Design review of a minibinder against a Sphingopyxis blue light sensor protein

The binder covers a mostly helical surface in the C-terminal part of the target, a blue light sensor protein from Sphingopyxis. Aromatic and aliphatic side chains lie exposed there, along with several arginines and a glutamate. All structures and outcomes described here come from computation, and none has been checked by experiment.

Target sequence: MLISTLYVSRSRIEPTRATAAIADLVEVSIANNLRRDITGALLFTGAHFAQILEGREDVITALMKSIGRDERHDQLTVINQAPLKERIFHDWALAYNGPSLFIARHVARVLASPPGVDKQRTARWLTDTMLELMTV

Starting binder, 73 residues: NREEELRRILRRVERIFREFGGPPSELRLVRAAIRGVFSGSVDLREFYVDVFPDIKNPRLARALRRYFRRLER

Backbone model:
């Protein structure tokens, strides 16, 4: 069964090492995700990660366990996980790595949102934003 | 309708970026922010406060601000 998972997390990467660390992460992730038929996008703001993963449920579940153990971030929060009829992303890539205050504040608000916030609207916004950032 | 309005705004913003030679990365941020306003995920006040500081070229920022102020009426 094809599913989509969206999460946000707090980065634990030292700012002075972020460029190299993100490049290494992306290089490894591209190869692994291609092999596992995973599509989606990664977004990094310096303070936070956001990621959408699309793929087989068993594959995504196993990957999410590995992601949860990764020490490069903490406070991992799953924003939405649901069955997916069609993939939205054609491949897996880094959608954004940058210092935009607009992006950073919106991602941080998602992580800090109180109970009762409309999760579907929040997930749709993040998904649409990550897709927009990946297009030319 | 609202969907047509969004497409029209995005096309005009793209034209303004071309006129001033704005970088694609800034255009993608502005497009994402506009879509957020239309979906209700981005407050219009936050759009003005958070997005325009990311625009490096001040002439581009002024042109965009002028266009958006006309849209608010």
């Amino acid at each position: 069964m094809l599913i989509s998972t969206l999460y946000v997390s707090r980065s634990r990467i030292e700012p002075t090492r972020a460029t190299a660390a993100i490049a290494d992460l992306v290089e490894v992730s591209i190869a692994n995700n291609l092999r596992r038929d995973i599509t989606g996008a990664l977004l990094f703001t310096g303070a936070h990660f956001a990621q959408i993963l699309e793929g087989r449920e068993d594959v995504i579940t196993a990957l999410m366990k590995s992601i949860g153990r990764d020490e490069r971030h903490d406070q991992l929060t799953v924003i939405n996980q649901a069955p997916l009829k069609e993939r939205i992303f054609h491949d897996w890539a880094l959608a954004y790595n940058g210092p935009s205050l607009f992006i950073a504040r919106h991602v941080a608000r998602v992580l800090a949102s109180p109970p009762g916030v409309d999760k579907q609207r929040t997930a749709r916004w993040l998904t649409d934003t990550m897709l927009e950032l990946m297009t030319v | 309708n609202r969907e047509e309005e969004l497409r029209r705004i995005l096309r005009r913003v793209e034209r303004i970026f071309r006129e001033f030679g704005g970088p694609p990365s800034e255009l993608r941020l502005v497009r994402a922010a506009i879509r957020g306003v239309f979906s209700g995920s981005v407050d219009l006040r936050e759009f003005y406060v958070d997005v325009f500081p990311d625009i490096k070229n001040p002439r581009l920022a002024r042109a965009l601000r002028r266009y958006f102020r006309r849209l608010e009426r």

In the starting model, the binder's second helix places Leu29 against target Ile103 and Ala33 against target Phe102, while its Arg31 and Arg35 form salt bridges with target Glu132. The following loop lies on target Trp125. From the third helix, Glu46 and Asp50 pair with target Arg109 and Arg105, and Asp54 hydrogen bonds to target Ser100. Every change is made to the binder, and each variant is compared with the parent sequence, meaning the best design up to that point.

1. L29A+A33R is a poorer predicted binder. In the parent sequence, Leu29 rests on target Ile103 and Ala33 on target Phe102, but the variant cannot be placed reliably on the target. Shortening the leucine may leave a gap, and arginine may be too large beside the aromatic ring. The two effects cannot be separated here.

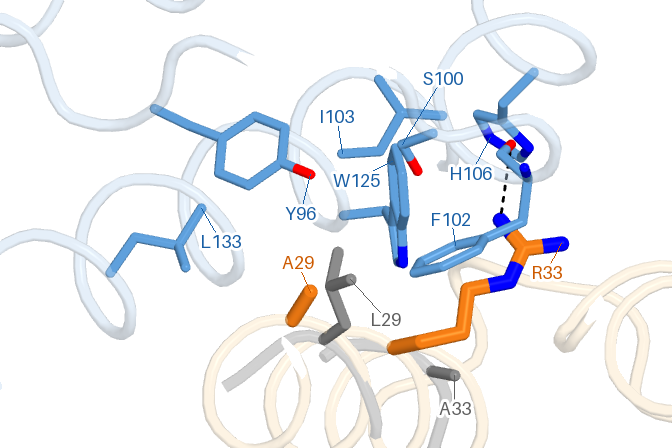
L29A+A33R near target Phe102 and Ile103, with old side chains in gray, new ones in orange and target residues in blue. Only one of the repeated predictions is pictured each time, with dashes for its possible hydrogen bonds; the description keeps to bonds found in a majority of the models.

2. With V51L+D54K, predicted affinity decreases. Binder Val51 originally touches target Phe102 and Asp54 hydrogen bonds to target Ser100, whereas the variant has no dependable bound model. Lysine reverses the charge and cannot accept a hydrogen bond as aspartate does, although the larger leucine could also contribute.

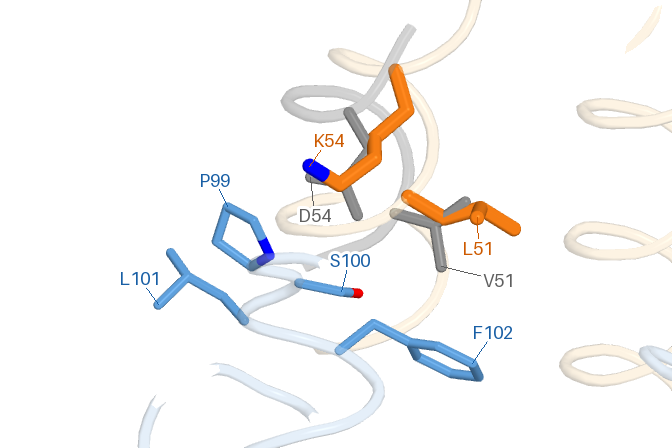
V51L+D54K beside target Ser100, Leu101 and Phe102.

3. N57D leaves predicted affinity essentially unchanged and is not kept. Neither asparagine nor aspartate at this binder loop position makes a lasting contact with the target, so the added charge probably has little to act on.

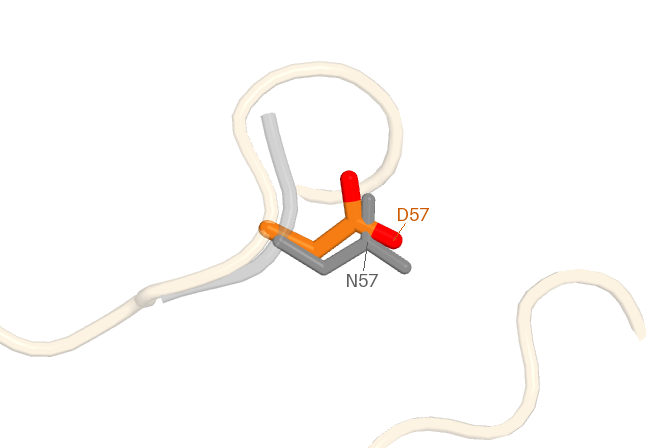
N57D, with no target residue near enough to be drawn.

4. V42E+V49L is about as good a predicted binder as the parent sequence, which stays in place. Binder Val42 lies against target Phe102, His106 and Trp125. Glutamate keeps the Phe102 contact and trades the others for salt bridges to target Arg105 and Arg109, while Leu49 only grazes target Leu101. The new charge pairs may simply offset the lost packing.

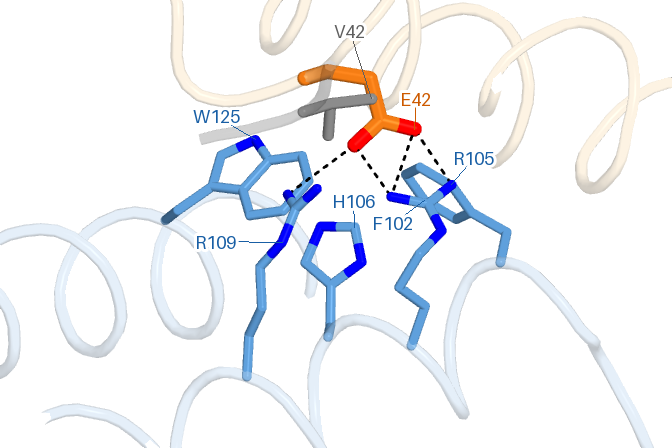
V42E among target Phe102, Arg105, His106, Arg109 and Trp125.

5. R28L+A32Y+A33Y is expected to reduce affinity. In the parent sequence, Arg28 hydrogen bonds to the backbone of target Leu133, and the two alanines sit against target Glu132 and Phe102. The variant's position on the target is uncertain. Two tyrosines could crowd a closely fitting helix face, and leucine cannot replace the hydrogen bond, but no single change can be blamed.

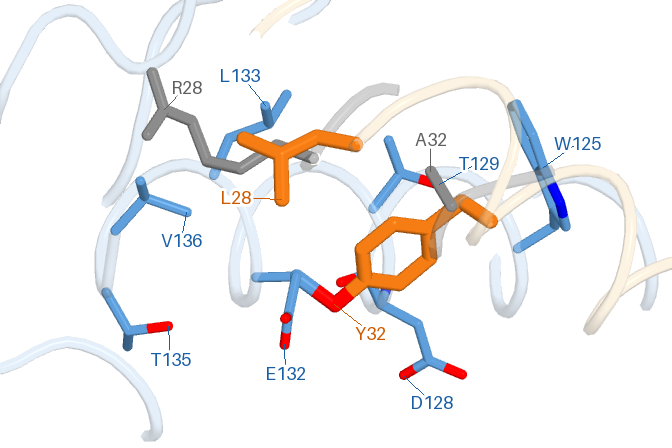
R28L+A32Y near target Trp125, Thr129, Glu132 and Leu133.

6. Predicted affinity increases with S25L+A32S, which becomes the parent sequence. Binder Ser25 has no stable contact, whereas leucine reaches target Tyr96. Position 32 exchanges its contact with target Glu132 for a hydrogen bond to Thr129 and a backbone hydrogen bond with Trp125. Binder Arg28 also moves its hydrogen bond from the backbone of target Leu133 to that of Thr135. Both the added nonpolar contact and the small hydroxyl group are plausible sources of the gain.

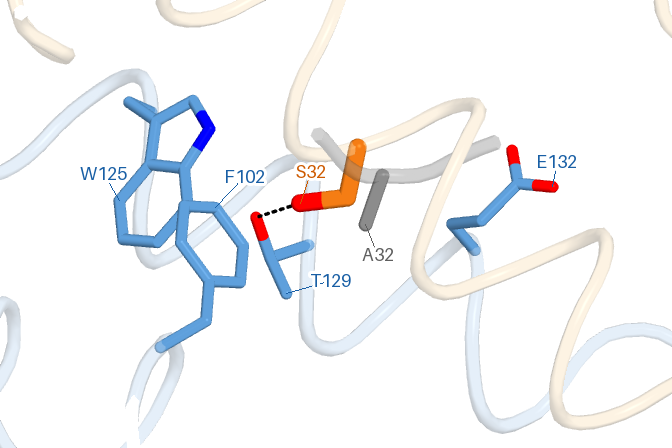
A32S with target Phe102, Trp125, Thr129 and Glu132.

7. L29A+D54K is a much poorer predicted binder, and no reliable complex emerges. The changes remove the leucine that lies on target Ile103 and the aspartate that bonds to target Ser100. Each has already appeared in a variant with lower predicted affinity, which casts suspicion on both without isolating either.

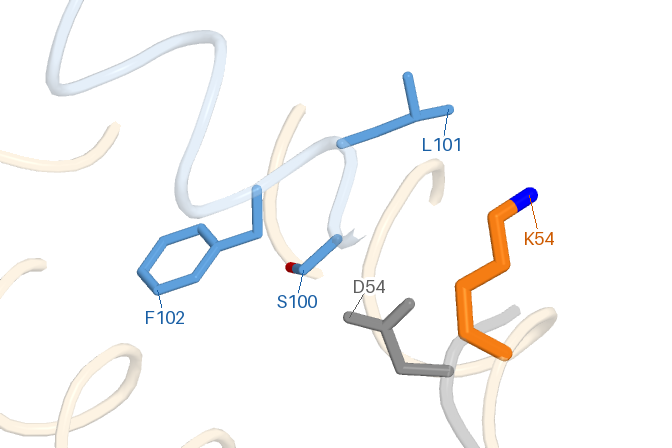
D54K near target Ser100, Leu101 and Phe102, with the variant superimposed on the earlier design's pose.

8. S39E makes no clear difference to predicted affinity and is set aside. Binder position 39 hydrogen bonds to target Arg121 through its backbone, so the bond survives the change. The new carboxylate lies near the like charge of target Asp128 and forms no salt bridge, apparently with little net effect.

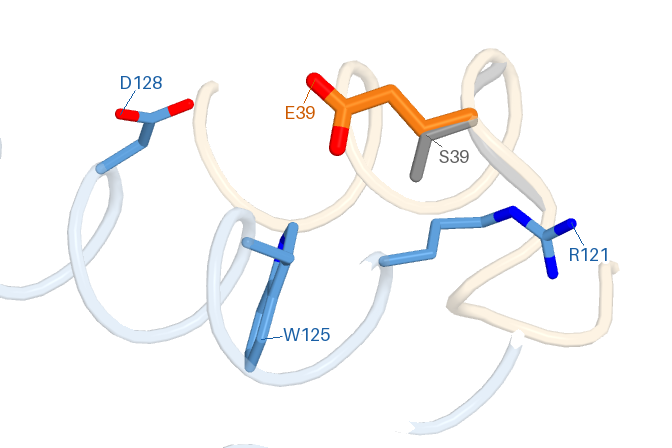
S39E near target Arg121, Trp125 and Asp128.

9. A33M lowers predicted affinity. Methionine touches target Phe102 as alanine does, but binder Val51 loses that ring, and new contacts elsewhere, including Leu29 with target Leu133, do not compensate. Together with the arginine and tyrosine variants, this suggests that position 33 has room only for a small side chain.

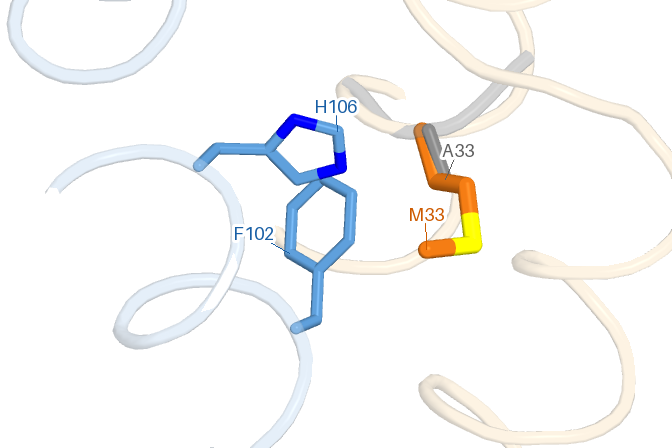
A33M beside target Phe102 and His106.

10. R28K+V42H is a better predicted binder, and both changes are carried forward. Lys28 keeps the arginine's contacts with target Glu132 and Leu133 and hydrogen bonds to the backbone of Leu133 as well as Thr135. His42 lies on target Phe102 and Trp125, where valine in the parent sequence touches Phe102 and His106. Binder Leu29, Ser32 and Asp50 gain contacts with Phe102, the last through a bond between backbones, while Val51 loses its own. The interface seems to settle differently around this ring, through either change or both.

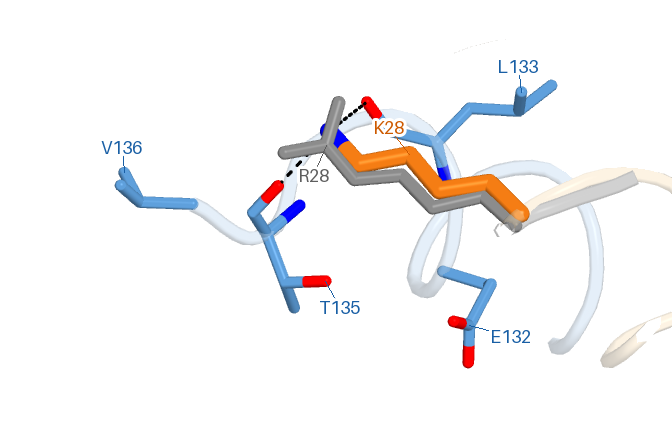
R28K next to target Glu132, Leu133, Thr135 and Val136.

11. D54L is expected to reduce affinity sharply. In the current parent sequence, Asp54 hydrogen bonds to target Ser100 and to the backbone of Leu101 and Phe102. Leucine merely brushes Ser100, and binder Asp50 and Pro53 lose contacts with the same stretch. A carboxylate is well suited to capping exposed backbone NH groups at the start of a helix, which is probably its role here and one that leucine cannot fill.

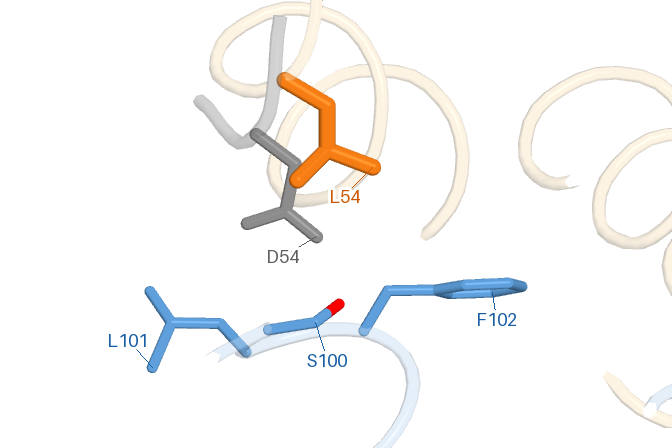
D54L facing target Ser100, Leu101 and Phe102.

12. Predicted affinity decreases greatly with E46R+D50N. Binder Glu46 forms a salt bridge with target Arg109, and arginine puts a positive charge beside it instead. Asn50 keeps the backbone bond with target Phe102 but replaces the salt bridge to Arg105 with a hydrogen bond. The pair turns an acidic patch positive opposite these arginines, so repulsion is a likely cause.

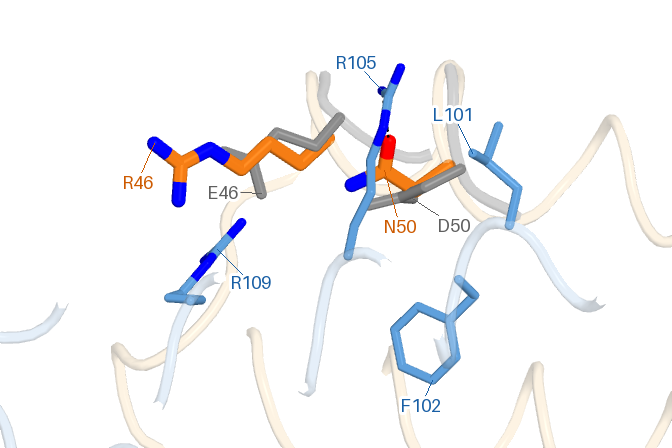
E46R+D50N opposite target Phe102, Arg105 and Arg109.

13. D50A has little effect on predicted affinity, and the parent sequence keeps its aspartate. Alanine still touches target Leu101 and Phe102, but the salt bridge to Arg105 and the backbone bond with Phe102 disappear. Binder His42 gains a hydrogen bond to target His106, which may compensate. The charge at position 50 thus looks dispensable, pointing to E46R as the likelier problem in the previous variant, though that change is not tested alone.

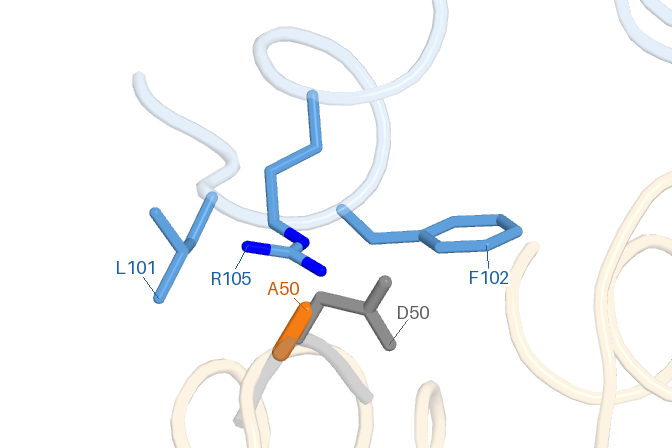
D50A with target Leu101, Phe102 and Arg105.

14. L29Y is a far poorer predicted binder. Tyrosine lies against target Phe102 and Ile103, as leucine does, and adds a hydrogen bond to target Ser100. These contacts do not explain the loss, although a large, flat ring may fit the site less well.

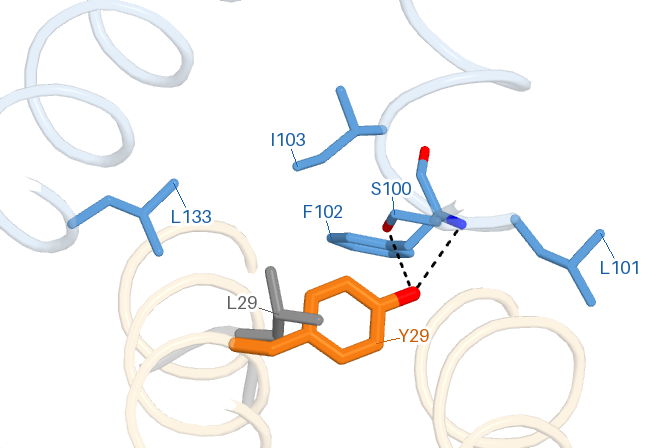
L29Y among target Ser100, Phe102, Ile103 and Leu133.

15. L29F also brings a large decrease in predicted affinity. Phenylalanine retains the contacts with target Phe102 and Ile103 and extends to Leu133. Since it lacks tyrosine's hydroxyl group, the ring itself is the likelier difficulty, and touching more of the target evidently need not mean fitting it better.

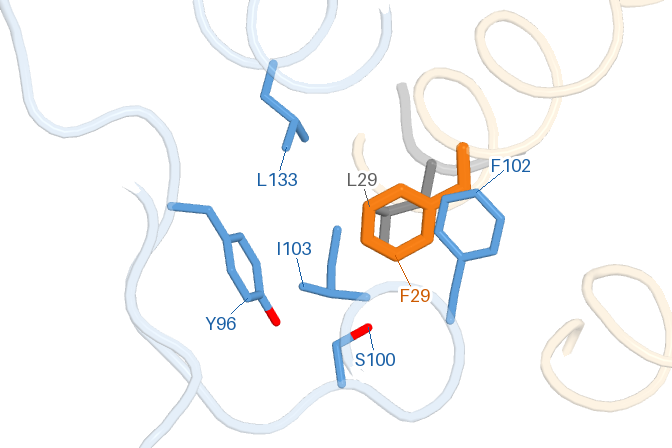
L29F with target Tyr96, Phe102, Ile103 and Leu133.

16. D54I is expected to reduce affinity. Isoleucine touches target Phe102 but makes none of the aspartate's hydrogen bonds to Ser100 and the adjoining backbone. As with leucine, binder Asp50 loses its backbone bond with Phe102 and Pro53 leaves target Leu101. This supports the inference that the site needs a hydrogen bond acceptor.

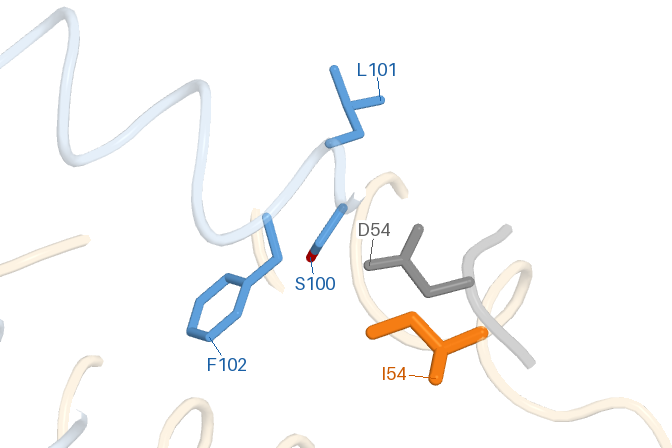
D54I beside target Ser100, Leu101 and Phe102.

17. With L29V, predicted affinity falls steeply. Leucine spans target Phe102 and Ile103, while the valine variant yields no trustworthy bound structure. Valine is shorter and less favorable in a helix. With both smaller and larger side chains faring badly, position 29 appears to depend on leucine's particular length and shape.

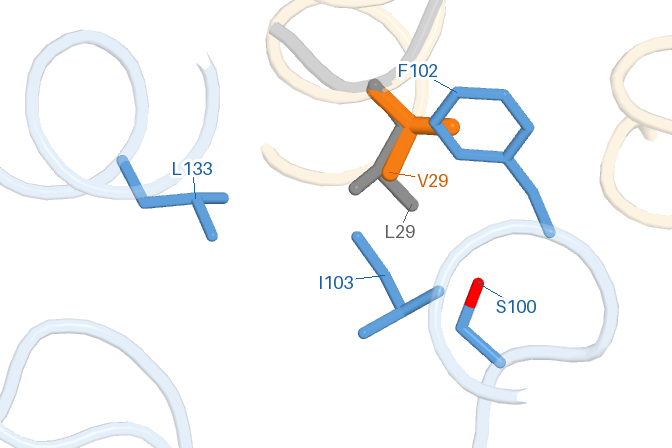
L29V near target Ser100, Phe102, Ile103 and Leu133.

18. F68I is expected to enhance affinity and joins the parent sequence. Position 68 lies in the binder's fourth helix and has no persistent target contact with either side chain. The only new contact is between binder Val49 and target Arg105. The effect is presumably indirect, perhaps through the packing of the binder's own helices.

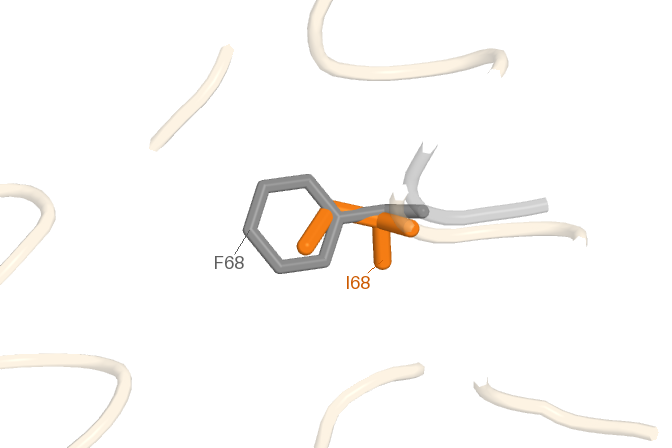
F68I, with no target residue close enough to be shown.

19. Predicted affinity increases with S41E+H42N+I55M, and all three changes are kept. Binder Ser41 only rests on target Trp125, whereas glutamate keeps that contact and adds salt bridges to Arg109 and Arg121. Asn42 stays on Trp125, gives up the histidine's contact with Phe102 and hydrogen bonds to target Arg105. Position 55 has no steady target contact before or after. Binder Glu46 now engages Arg105 in place of Arg109, Leu29 adds target Tyr96 and Leu133, and Asp54 loses its bond to Ser100. Better pairing with the arginines is a reasonable explanation, but no change is isolated.

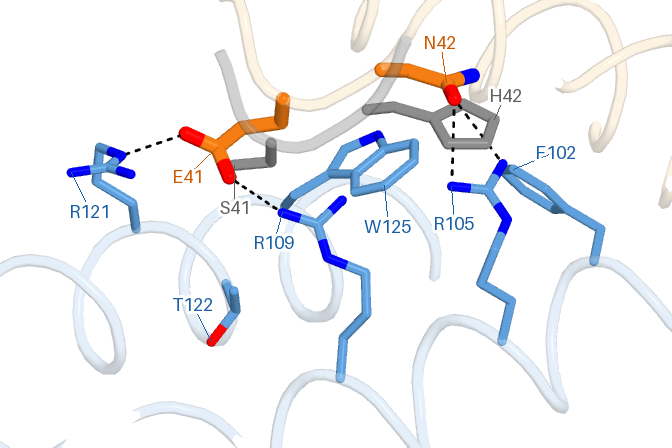
S41E+H42N among target Arg105, Arg109, Arg121 and Trp125.

Variant 19 is the best design overall. It is a far better predicted binder than the starting sequence, its interface is modelled with confidence, and it carries S25L+R28K+A32S+S41E+V42N+I55M+F68I.

Final binder sequence: NREEELRRILRRVERIFREFGGPPLELKLVRSAIRGVFSGENDLREFYVDVFPDMKNPRLARALRRYIRRLER

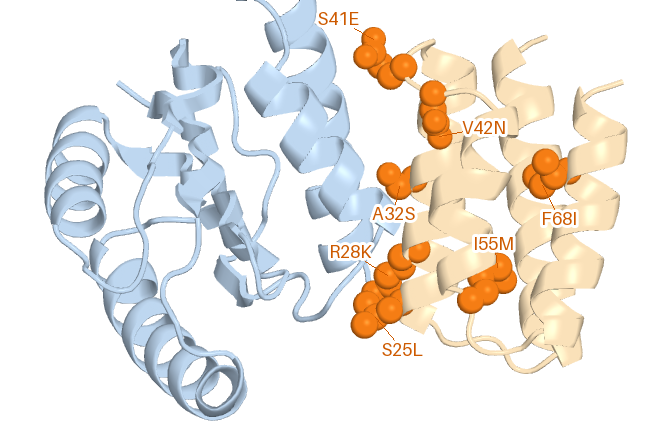
The final complex, with the target in pale blue, the binder in pale orange and side chains that differ from the start as orange spheres.

The predictions favor a close fit to the target's nonpolar patch of Tyr96, Phe102, Ile103 and Leu133. Binder position 29 sits at its center and does best as leucine, with valine and aromatic rings strongly disfavored. Position 33, against Phe102, is best kept as small as alanine. Leu25 on target Tyr96 and Ser32 bonded to target Thr129 are favored as a pair. The other clear preference is for aspartate at position 54, where it can accept a hydrogen bond from the backbone around target Leu101. Nonpolar replacements are predicted to weaken binding there, as are both variants containing lysine.

Around this center, the models favor complementary charge. Binder Glu41 and Glu46 face target Arg105, Arg109 and Arg121, and a positive residue at position 46 is best avoided. Position 50 tolerates alanine, and position 42 accommodates several side chains, with asparagine in the best design. On the other side, binder Arg31 and Arg35 pair with target Glu132, though neither is varied, and Lys28 bonds to the backbone of target Leu133 and Thr135. Added acids at positions 39 and 57, which find no partner, bring no predicted benefit, while isoleucine at position 68 is favored despite lying away from the interface.